Recognition of a GIY-YIG domain protein by a minibinder

The target is a GIY-YIG domain-containing protein from the bacterial candidate phyla. Its site consists of an exposed strand edge together with the helices and loops around it, and its partner here is an 83-residue minibinder. All structures and binding outcomes that follow are computational predictions, and none comes from an assay.

Target sequence: MFHVYLIESESNGKWYIGYTTDLKRRLAEHNRHKNISTAKESKWKLIYCETYLNKMDALGREKFLKSGSGRHFLKKQLMRYLKENSLLRIDESPYYHSASS

Starting binder sequence: MIIKLSDKKDEKVLDETIKELMNGVAPTPEGAGFQVVIHSNGELELSASKKEMKKIKGNKKAEKALEKMFRTIVEILLEQAAQ

Here is the predicted structure of the unmutated complex.
């Protein structure tokens, strides 16, 4: 099983999109705060996940979700979540591009 | 299909929920694998393409893998709520 996931920072509402074969371990790594930059962020919450039986389908989907069109898709898909969570009212520039590749 | 996370540690409720998911996942127009949308009130919205469900139905190994995936997601959400 191949997972493409979206996590949201509890402190500032930033989004991070990633790929993994072990969702629980990967989320724990994001929240472990080993690096100073990750330790200064609040906890990360899983808010969306897609799972594929095929690795290449998952990797292609990760690339799509990291694009501007992918951001538009995610805003539409998560409309209830965003409406209930007023932290994300401001339209920001896409920040799906992580500091690390 | 919408499922509420009502009991954090009841394994029987989790197993029954997973059986409902395996039988009742709504098709998605976008057709991209299995999707889990997590609502702030603790509800899970689940969808899957008919094509992906057809590949899993009758394949015990794939069905167990999907059940494990749903169980993992629920465990993560319960841990998030317990913070």
């Amino acid at each position: 099983m191949f997972h493409v996931y979206l996590i949201e920072s509890e402190s500032n509402g930033k989004w991070y999109i990633g790929y993994t074969t072990d969702l629980k371990r990967r989320l724990a790594e994001h929240n472990r705060h080993k690096n100073i930059s990750t330790a200064k962020e609040s906890k990360w919450k899983l808010i969306y996940c897609e799972t594929y039986l095929n690795k290449m389908d998952a990797l292609g989907r990760e690339k799509f979700l990291k694009s501007g069109s992918g951001r538009h898709f995610l805003k539409k898909q998560l409309m209830r979540y965003l409406k209930e969570n007023s932290l994300l009212r401001i339209d920001e520039s896409p920040y799906y591009h992580s500091a690390s590749s | 299909m919408i499922i509420k996370l009502s009991d954090k540690k009841d394994e029987k409720v989790l197993d029954e929920t997973i059986k409902e998911l395996m039988n009742g996942v709504a098709p998605t127009p976008e057709g991209a694998g299995f999707q889990v949308v997590i609502h702030s009130n603790g509800e899970l919205e689940l969808s899957a393409s008919k094509k992906e469900m057809k590949k899993i139905k009758g394949n015990k190994k794939a069905e167990k893998a999907l059940e494990k995936m749903f169980r993992t997601i629920v465990e993560i959400l319960l841990e998030q709520a317990a913070q």

In the starting design, the binder's second strand extends the target's sheet, with F34, V36 and I38 forming backbone hydrogen bonds to target T51, C49 and I47. The binder's third helix lies alongside, running from target M1 and H3, past L23, K24 and L27, to K45 and L46. Each mutant is made from the best design so far, called the reference, and compared with it. Swaps always name binder residues.

With A32L/Q80W present, the binder's hold on the target is predicted to loosen. In the reference, A32 rests against target Y52 and hydrogen-bonds to it through the backbone, while binder Q80 lies on target K45 and L46 and bonds to the L46 backbone. Both replacements are bulkier, and tryptophan lacks glutamine's amide. The mutant cannot be placed reliably on the target, however, so its contacts are unknown and neither swap can be singled out. The starting design remains the reference.

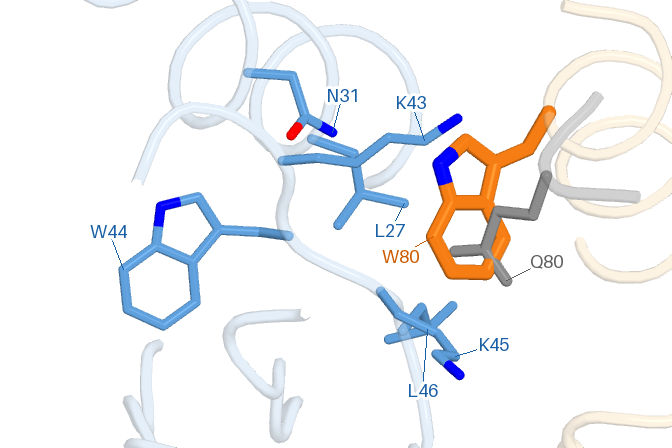
Q80W near target K45 and L46, with the old side chain in gray, the new one in orange and target residues in blue. Only one of the repeated predictions is pictured each time, with dashes for its possible hydrogen bonds; the text goes by what most predictions agree on, which may be fewer bonds.

Once E43R/M69D is introduced, the design becomes a far tighter binder in the model. Binder E43, on the third strand, has no lasting contact with the target, whereas R43 forms a salt bridge with target E84. On the third helix, M69 lies against target H3 and T51; D69 stays against H3 and hydrogen-bonds to it and to the backbone of target M1. Elsewhere, binder V37 meets target L78 and binder I73 meets target L23, while binder S40 leaves target Y81. Better polar pairing plausibly contributes, but the gain cannot be divided between the swaps. Both are carried into the new reference.

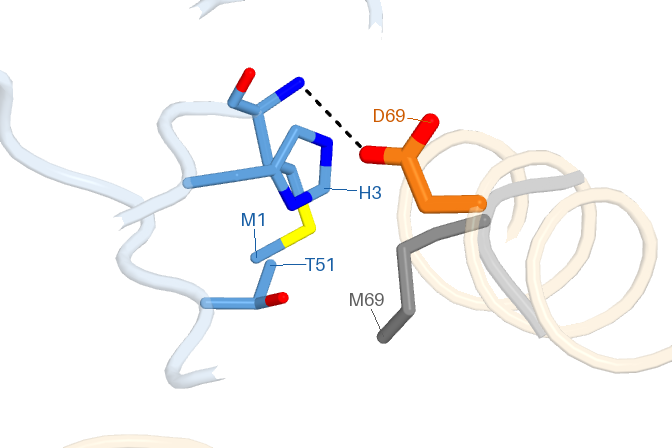
M69D with target M1, H3 and T51.

G33L leaves the design a stronger predicted binder. Glycine, at the start of the second strand, only grazes target T51 and Y52. Leucine settles against target M1 and L53 and makes a backbone hydrogen bond with T51. Binder P29 also gains contact with target E50 and R61, and binder V36 with target C49. The likely explanation is that leucine covers nonpolar surface and steadies a strand end that glycine leaves flexible. G33L joins E43R/M69D in the reference.

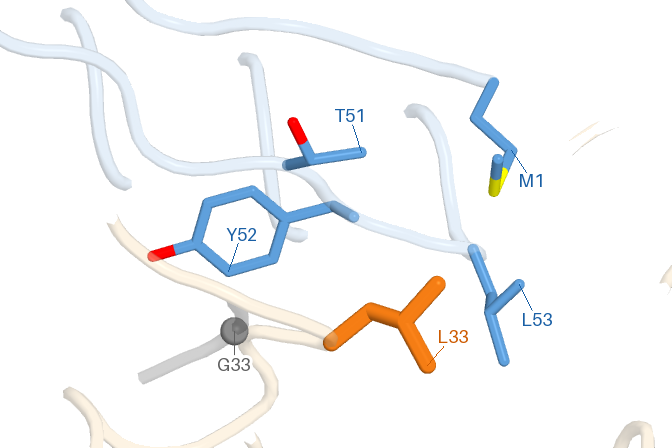
G33L among target M1, T51, Y52 and L53.

With I38V/Q83A, computed affinity holds about level. Valine keeps the backbone pairing with target I47 but no longer reaches target L46, which binder L77 and Q80 now touch. At the binder's C terminus, alanine gives up glutamine's hydrogen bond to target K43. A bond between flexible, exposed side chains is often worth little, which may be the case here. Neither swap is kept.

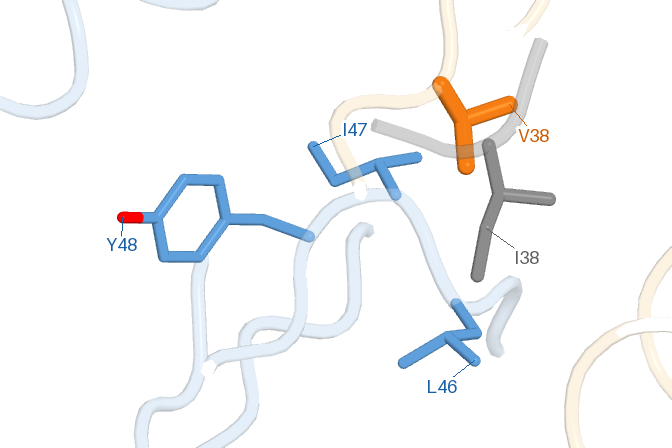
I38V beside target L46, I47 and Y48.

The next swap is L66M, and the mutant is predicted to bind about as tightly as the reference. Leucine and methionine both lean from the third helix onto target M1, as suits nonpolar side chains of similar size. The salt bridge from binder R43 to target E84 disappears without evident cost, a caution against crediting the earlier gain to that bridge alone. The reference retains L66.

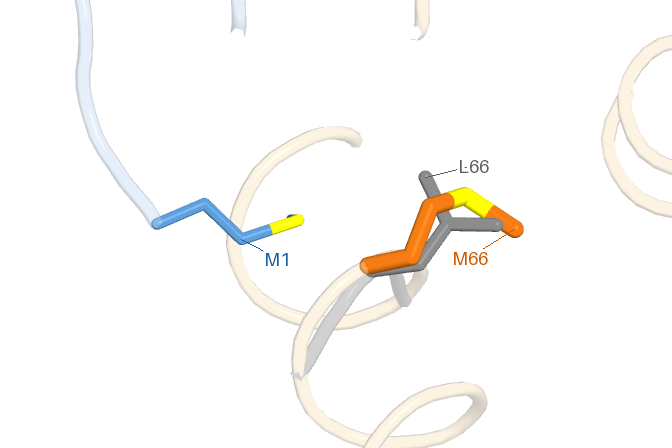
L66M next to target M1.

With E75N in place, the binder's grip is expected to stay much the same. E75, on the third helix, forms a salt bridge with target K24, whereas the shorter, neutral asparagine finds no regular partner. The bridge from binder E79 to the same lysine also goes. These ion pairs seem to add little, perhaps because water competes well for their charges. The swap is not carried forward.

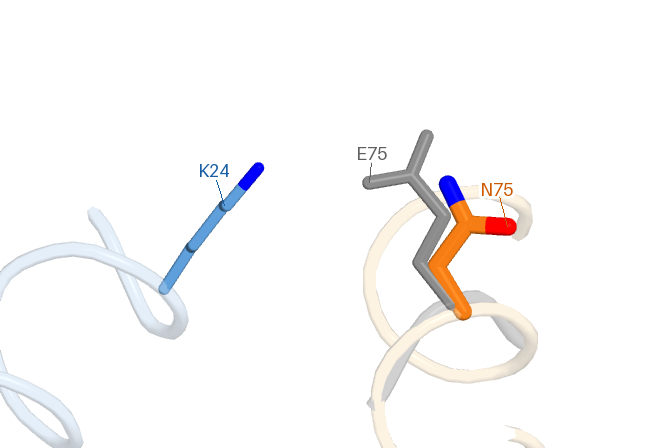
E75N with target K24.

Once E75Q is introduced, modelled binding is neither appreciably tighter nor weaker. Glutamine has the reach of glutamate without its charge, and it lies against target K24 with a hydrogen bond in place of the salt bridge. Taken with the asparagine mutant, this suggests that binder position 75 does not need a negative charge. The reference is unchanged.

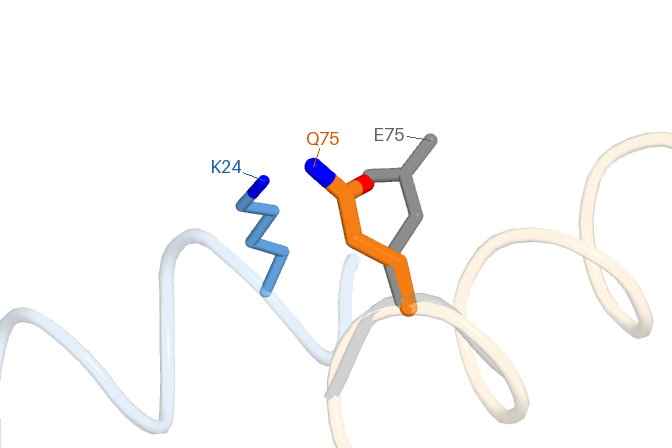
E75Q with target K24.

L33F/V36E leaves the design a far weaker binder by prediction. F33 preserves leucine's contacts with target M1 and L53 and its backbone bond to T51. E36 keeps the backbone bond to target C49 but loses valine's packing there. Other contacts shift as well, with binder P29 leaving target R61 and binder I38 leaving target L46. Burying a carboxylate in the middle of the paired strand is a plausible cause, since a charge is costly to strip of water, but neither swap is examined alone. Both are set aside.

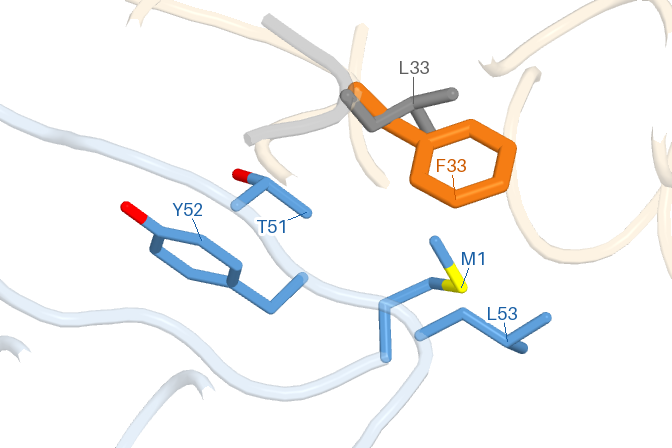
L33F among target M1, T51, Y52 and L53.

As a result of P29R/E52Y, predicted affinity decreases. P29, in a binder loop, rests on target E50 and R61. Arginine still touches both but brings its positive charge close to that of R61. On the second helix, Y52 of the binder lies against target L53, which the glutamate scarcely reached, while binder K55 loses its contact there. Charge repulsion or the loss of proline's rigidity may account for the decline, although the tyrosine cannot be cleared. The reference stands.

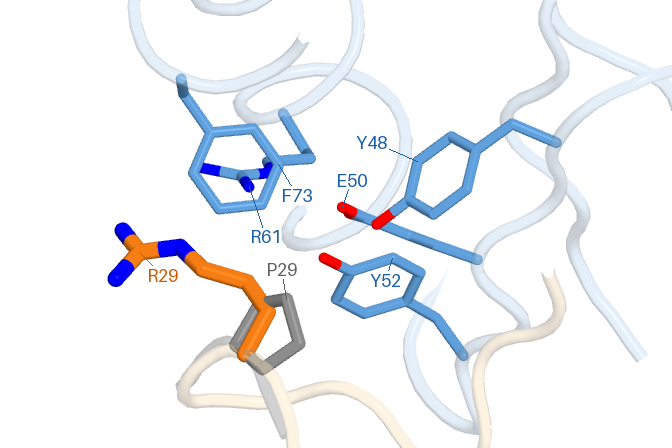
P29R near target Y48, E50, R61 and F73.

Here I38V is evaluated alone, and the mutant is computed to bind about as well as the reference. The backbone bond to target I47 again survives, and the shortened side chain again gives up target L46 as binder L77 and Q80 come into contact with it. The helix may be compensating for the missing methyl group. Isoleucine stays in the reference.

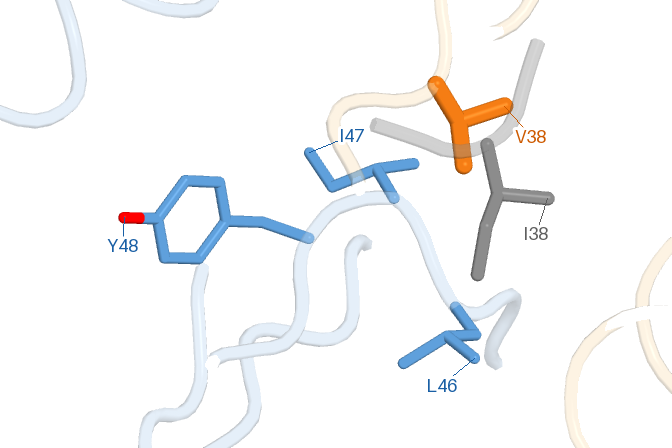
I38V with target L46, I47 and Y48.

With E79R present, the binder's predicted hold is essentially unaltered. The salt bridge from binder E79 to target K24 is lost, and arginine makes no persistent contact in its place. Even a charge reversal is tolerated at this point on the helix, possibly because the long side chain can turn toward solvent. The swap is not adopted.

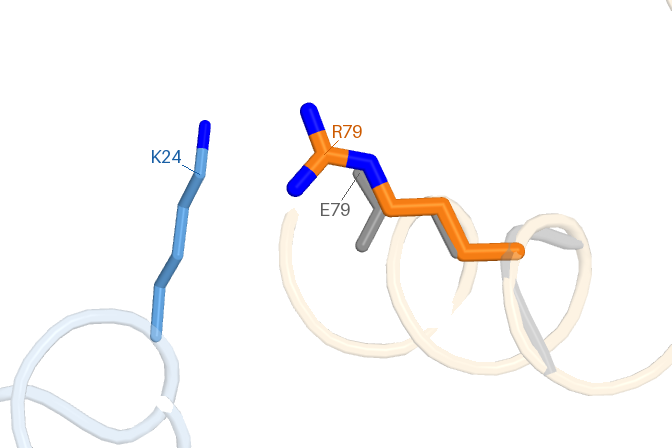
E79R with target K24.

Once D69T is introduced, the design is neither a clearly tighter nor a weaker binder in the model. Threonine touches target H3 but lacks aspartate's hydrogen bonds to H3 and the M1 backbone. Nearby, binder A65 takes up contact with target M1 as binder L66 releases it. The aspartate's bonds therefore appear dispensable in this setting, though D69 remains in the reference.

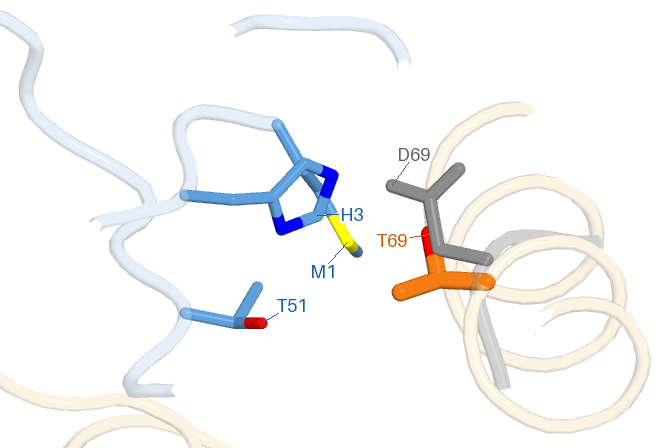
D69T beside target M1, H3 and T51.

D69W leaves an about equally good predicted binder. The indole lies against target M1 and H3 without aspartate's hydrogen bonds, and binder L33 and L66 lose touch with M1. Its broad surface may offset those losses. Since acidic, small polar and large aromatic side chains fare alike, binder position 69 seems permissive. The reference does not change.

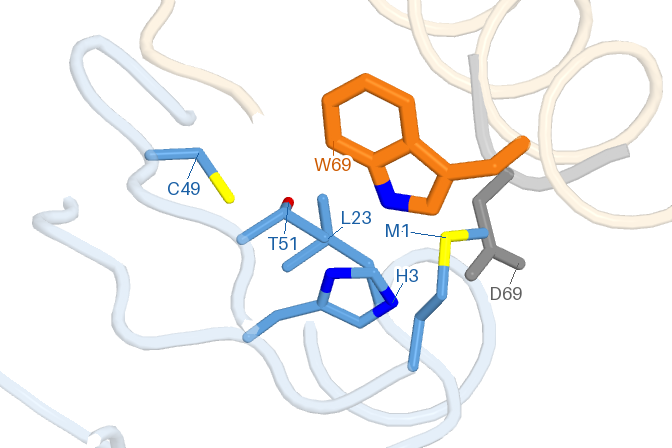
D69W among target M1, H3, L23, C49 and T51.

After A65T, computed affinity stays roughly where it was. Alanine on the third helix only brushes target M1. The larger threonine makes fuller contact, but binder D69 loses both its packing and its hydrogen bond to that methionine. One contact apparently substitutes for another, and the swap is not retained.

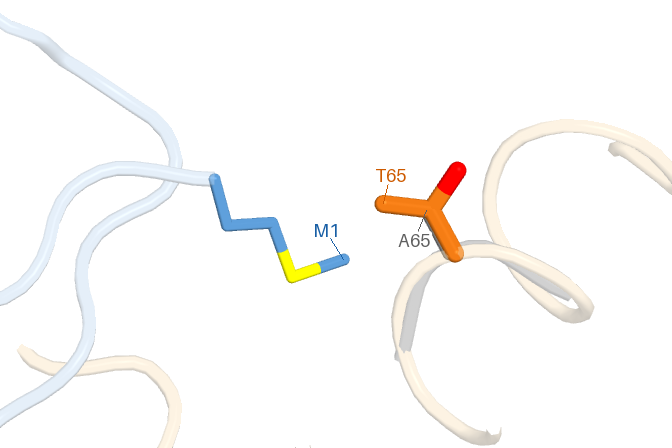
A65T next to target M1.

The swap under evaluation is I76R, and the mutant is predicted to bind more loosely than the reference. Isoleucine sits among target L23, L27 and L46 and against K24. Arginine retains only L27 and L46, and contacts also rearrange as far away as binder P29 and L33. A branched hydrocarbon probably suits this leucine-lined patch better than a long, charged chain, especially with a target lysine at its rim. The reference keeps I76.

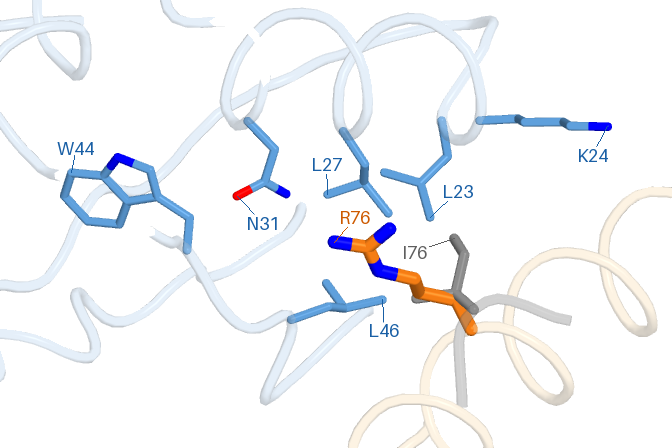
I76R among target L23, K24, L27 and L46.

When V36F/V37F is present, the binder's hold is expected to weaken. F36 keeps its backbone bond and packing with target C49 and spreads onto L46 and Y48, while F37 adds target Q77 to valine's contacts with Y48 and L78. Meanwhile binder I38 leaves target L46, binder Q35 leaves target E50, and binder E79 loses its bridge to target K24. The rings touch more of the target, so the contacts alone do not explain the decline. Together they may crowd the paired strands. Neither swap is kept.

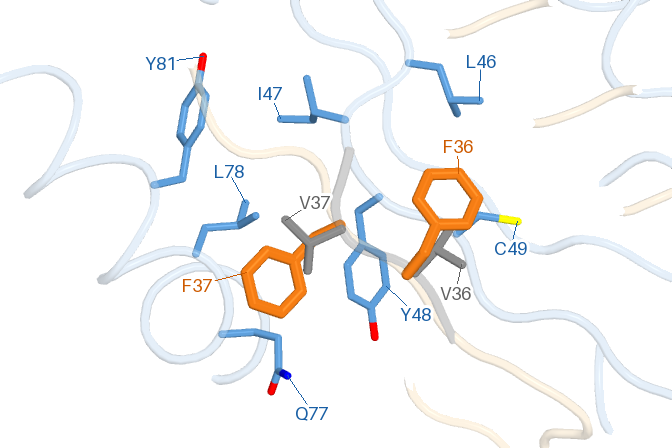
V36F/V37F with target L46, Y48, C49, Q77 and L78.

Once K55Y is introduced, predicted binding is much as before. Lysine on the second helix rests on target L53, presumably through its hydrocarbon stem, and tyrosine meets the same residue without altering other contacts. Either seems to supply enough nonpolar surface, and K55 stays.

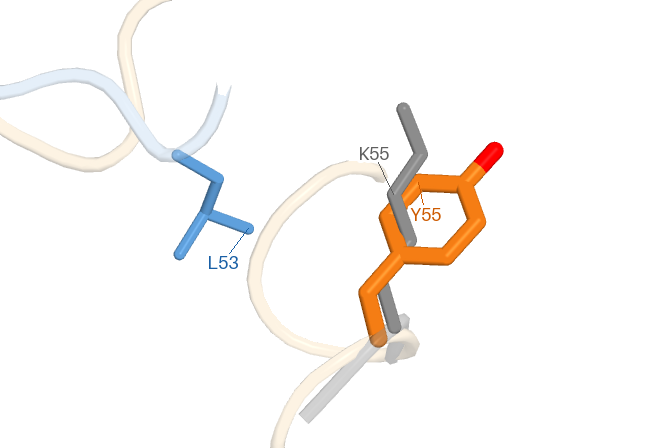
K55Y beside target L53.

V36Y leaves the design about as good a binder in the model. Tyrosine preserves both the backbone bond and the packing with target C49. Binder I38 gains target Y48, while binder L33 and L66 lose target M1. An aromatic ring can thus be accommodated at position 36, which suggests that size there does not by itself explain the earlier losses with glutamate or the paired phenylalanines. The swap is not carried forward.

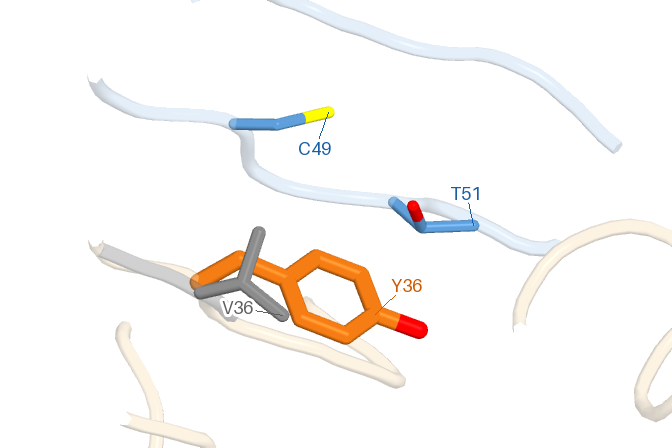
V36Y with target C49 and T51.

The best design overall is E43R/M69D with G33L added. It is predicted to bind far better than the starting design, and its interface is modelled with confidence.

Final binder sequence: MIIKLSDKKDEKVLDETIKELMNGVAPTPEGALFQVVIHSNGRLELSASKKEMKKIKGNKKAEKALEKDFRTIVEILLEQAAQ

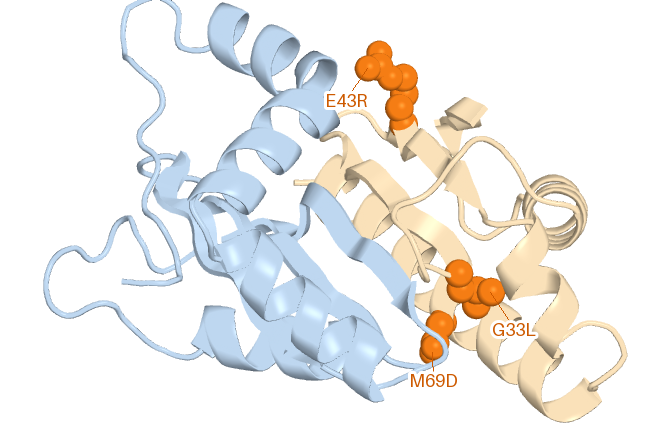
The final complex, with the target in pale blue, the binder in pale orange and the side chains that differ from the start as orange spheres.

The predictions favor a binder that pairs its strand, from position 33 to 38, with target T51, C49 and I47, and covers the adjoining surface with nonpolar side chains. Leucine is preferred to glycine at binder position 33, against target M1 and L53. Valine or tyrosine serves at 36, and isoleucine or valine at 38. On the helix, position 76 is best left as a hydrophobic residue such as isoleucine, facing target L23, L27 and L46. Binder R43 and D69 are favored as a pair over the starting residues, although threonine or tryptophan does about as well at 69. Binder positions 55, 65, 66, 75, 79 and 83 tolerate the swaps tried.

The clearest thing to avoid is arginine at binder position 76. The predictions also disfavor, in each case as a pair, A32L/Q80W, L33F/V36E, P29R/E52Y and V36F/V37F. By inference, they argue against burying a charge in the paired strand, placing a positive side chain beside target R61, and adding bulk at neighboring strand positions at once.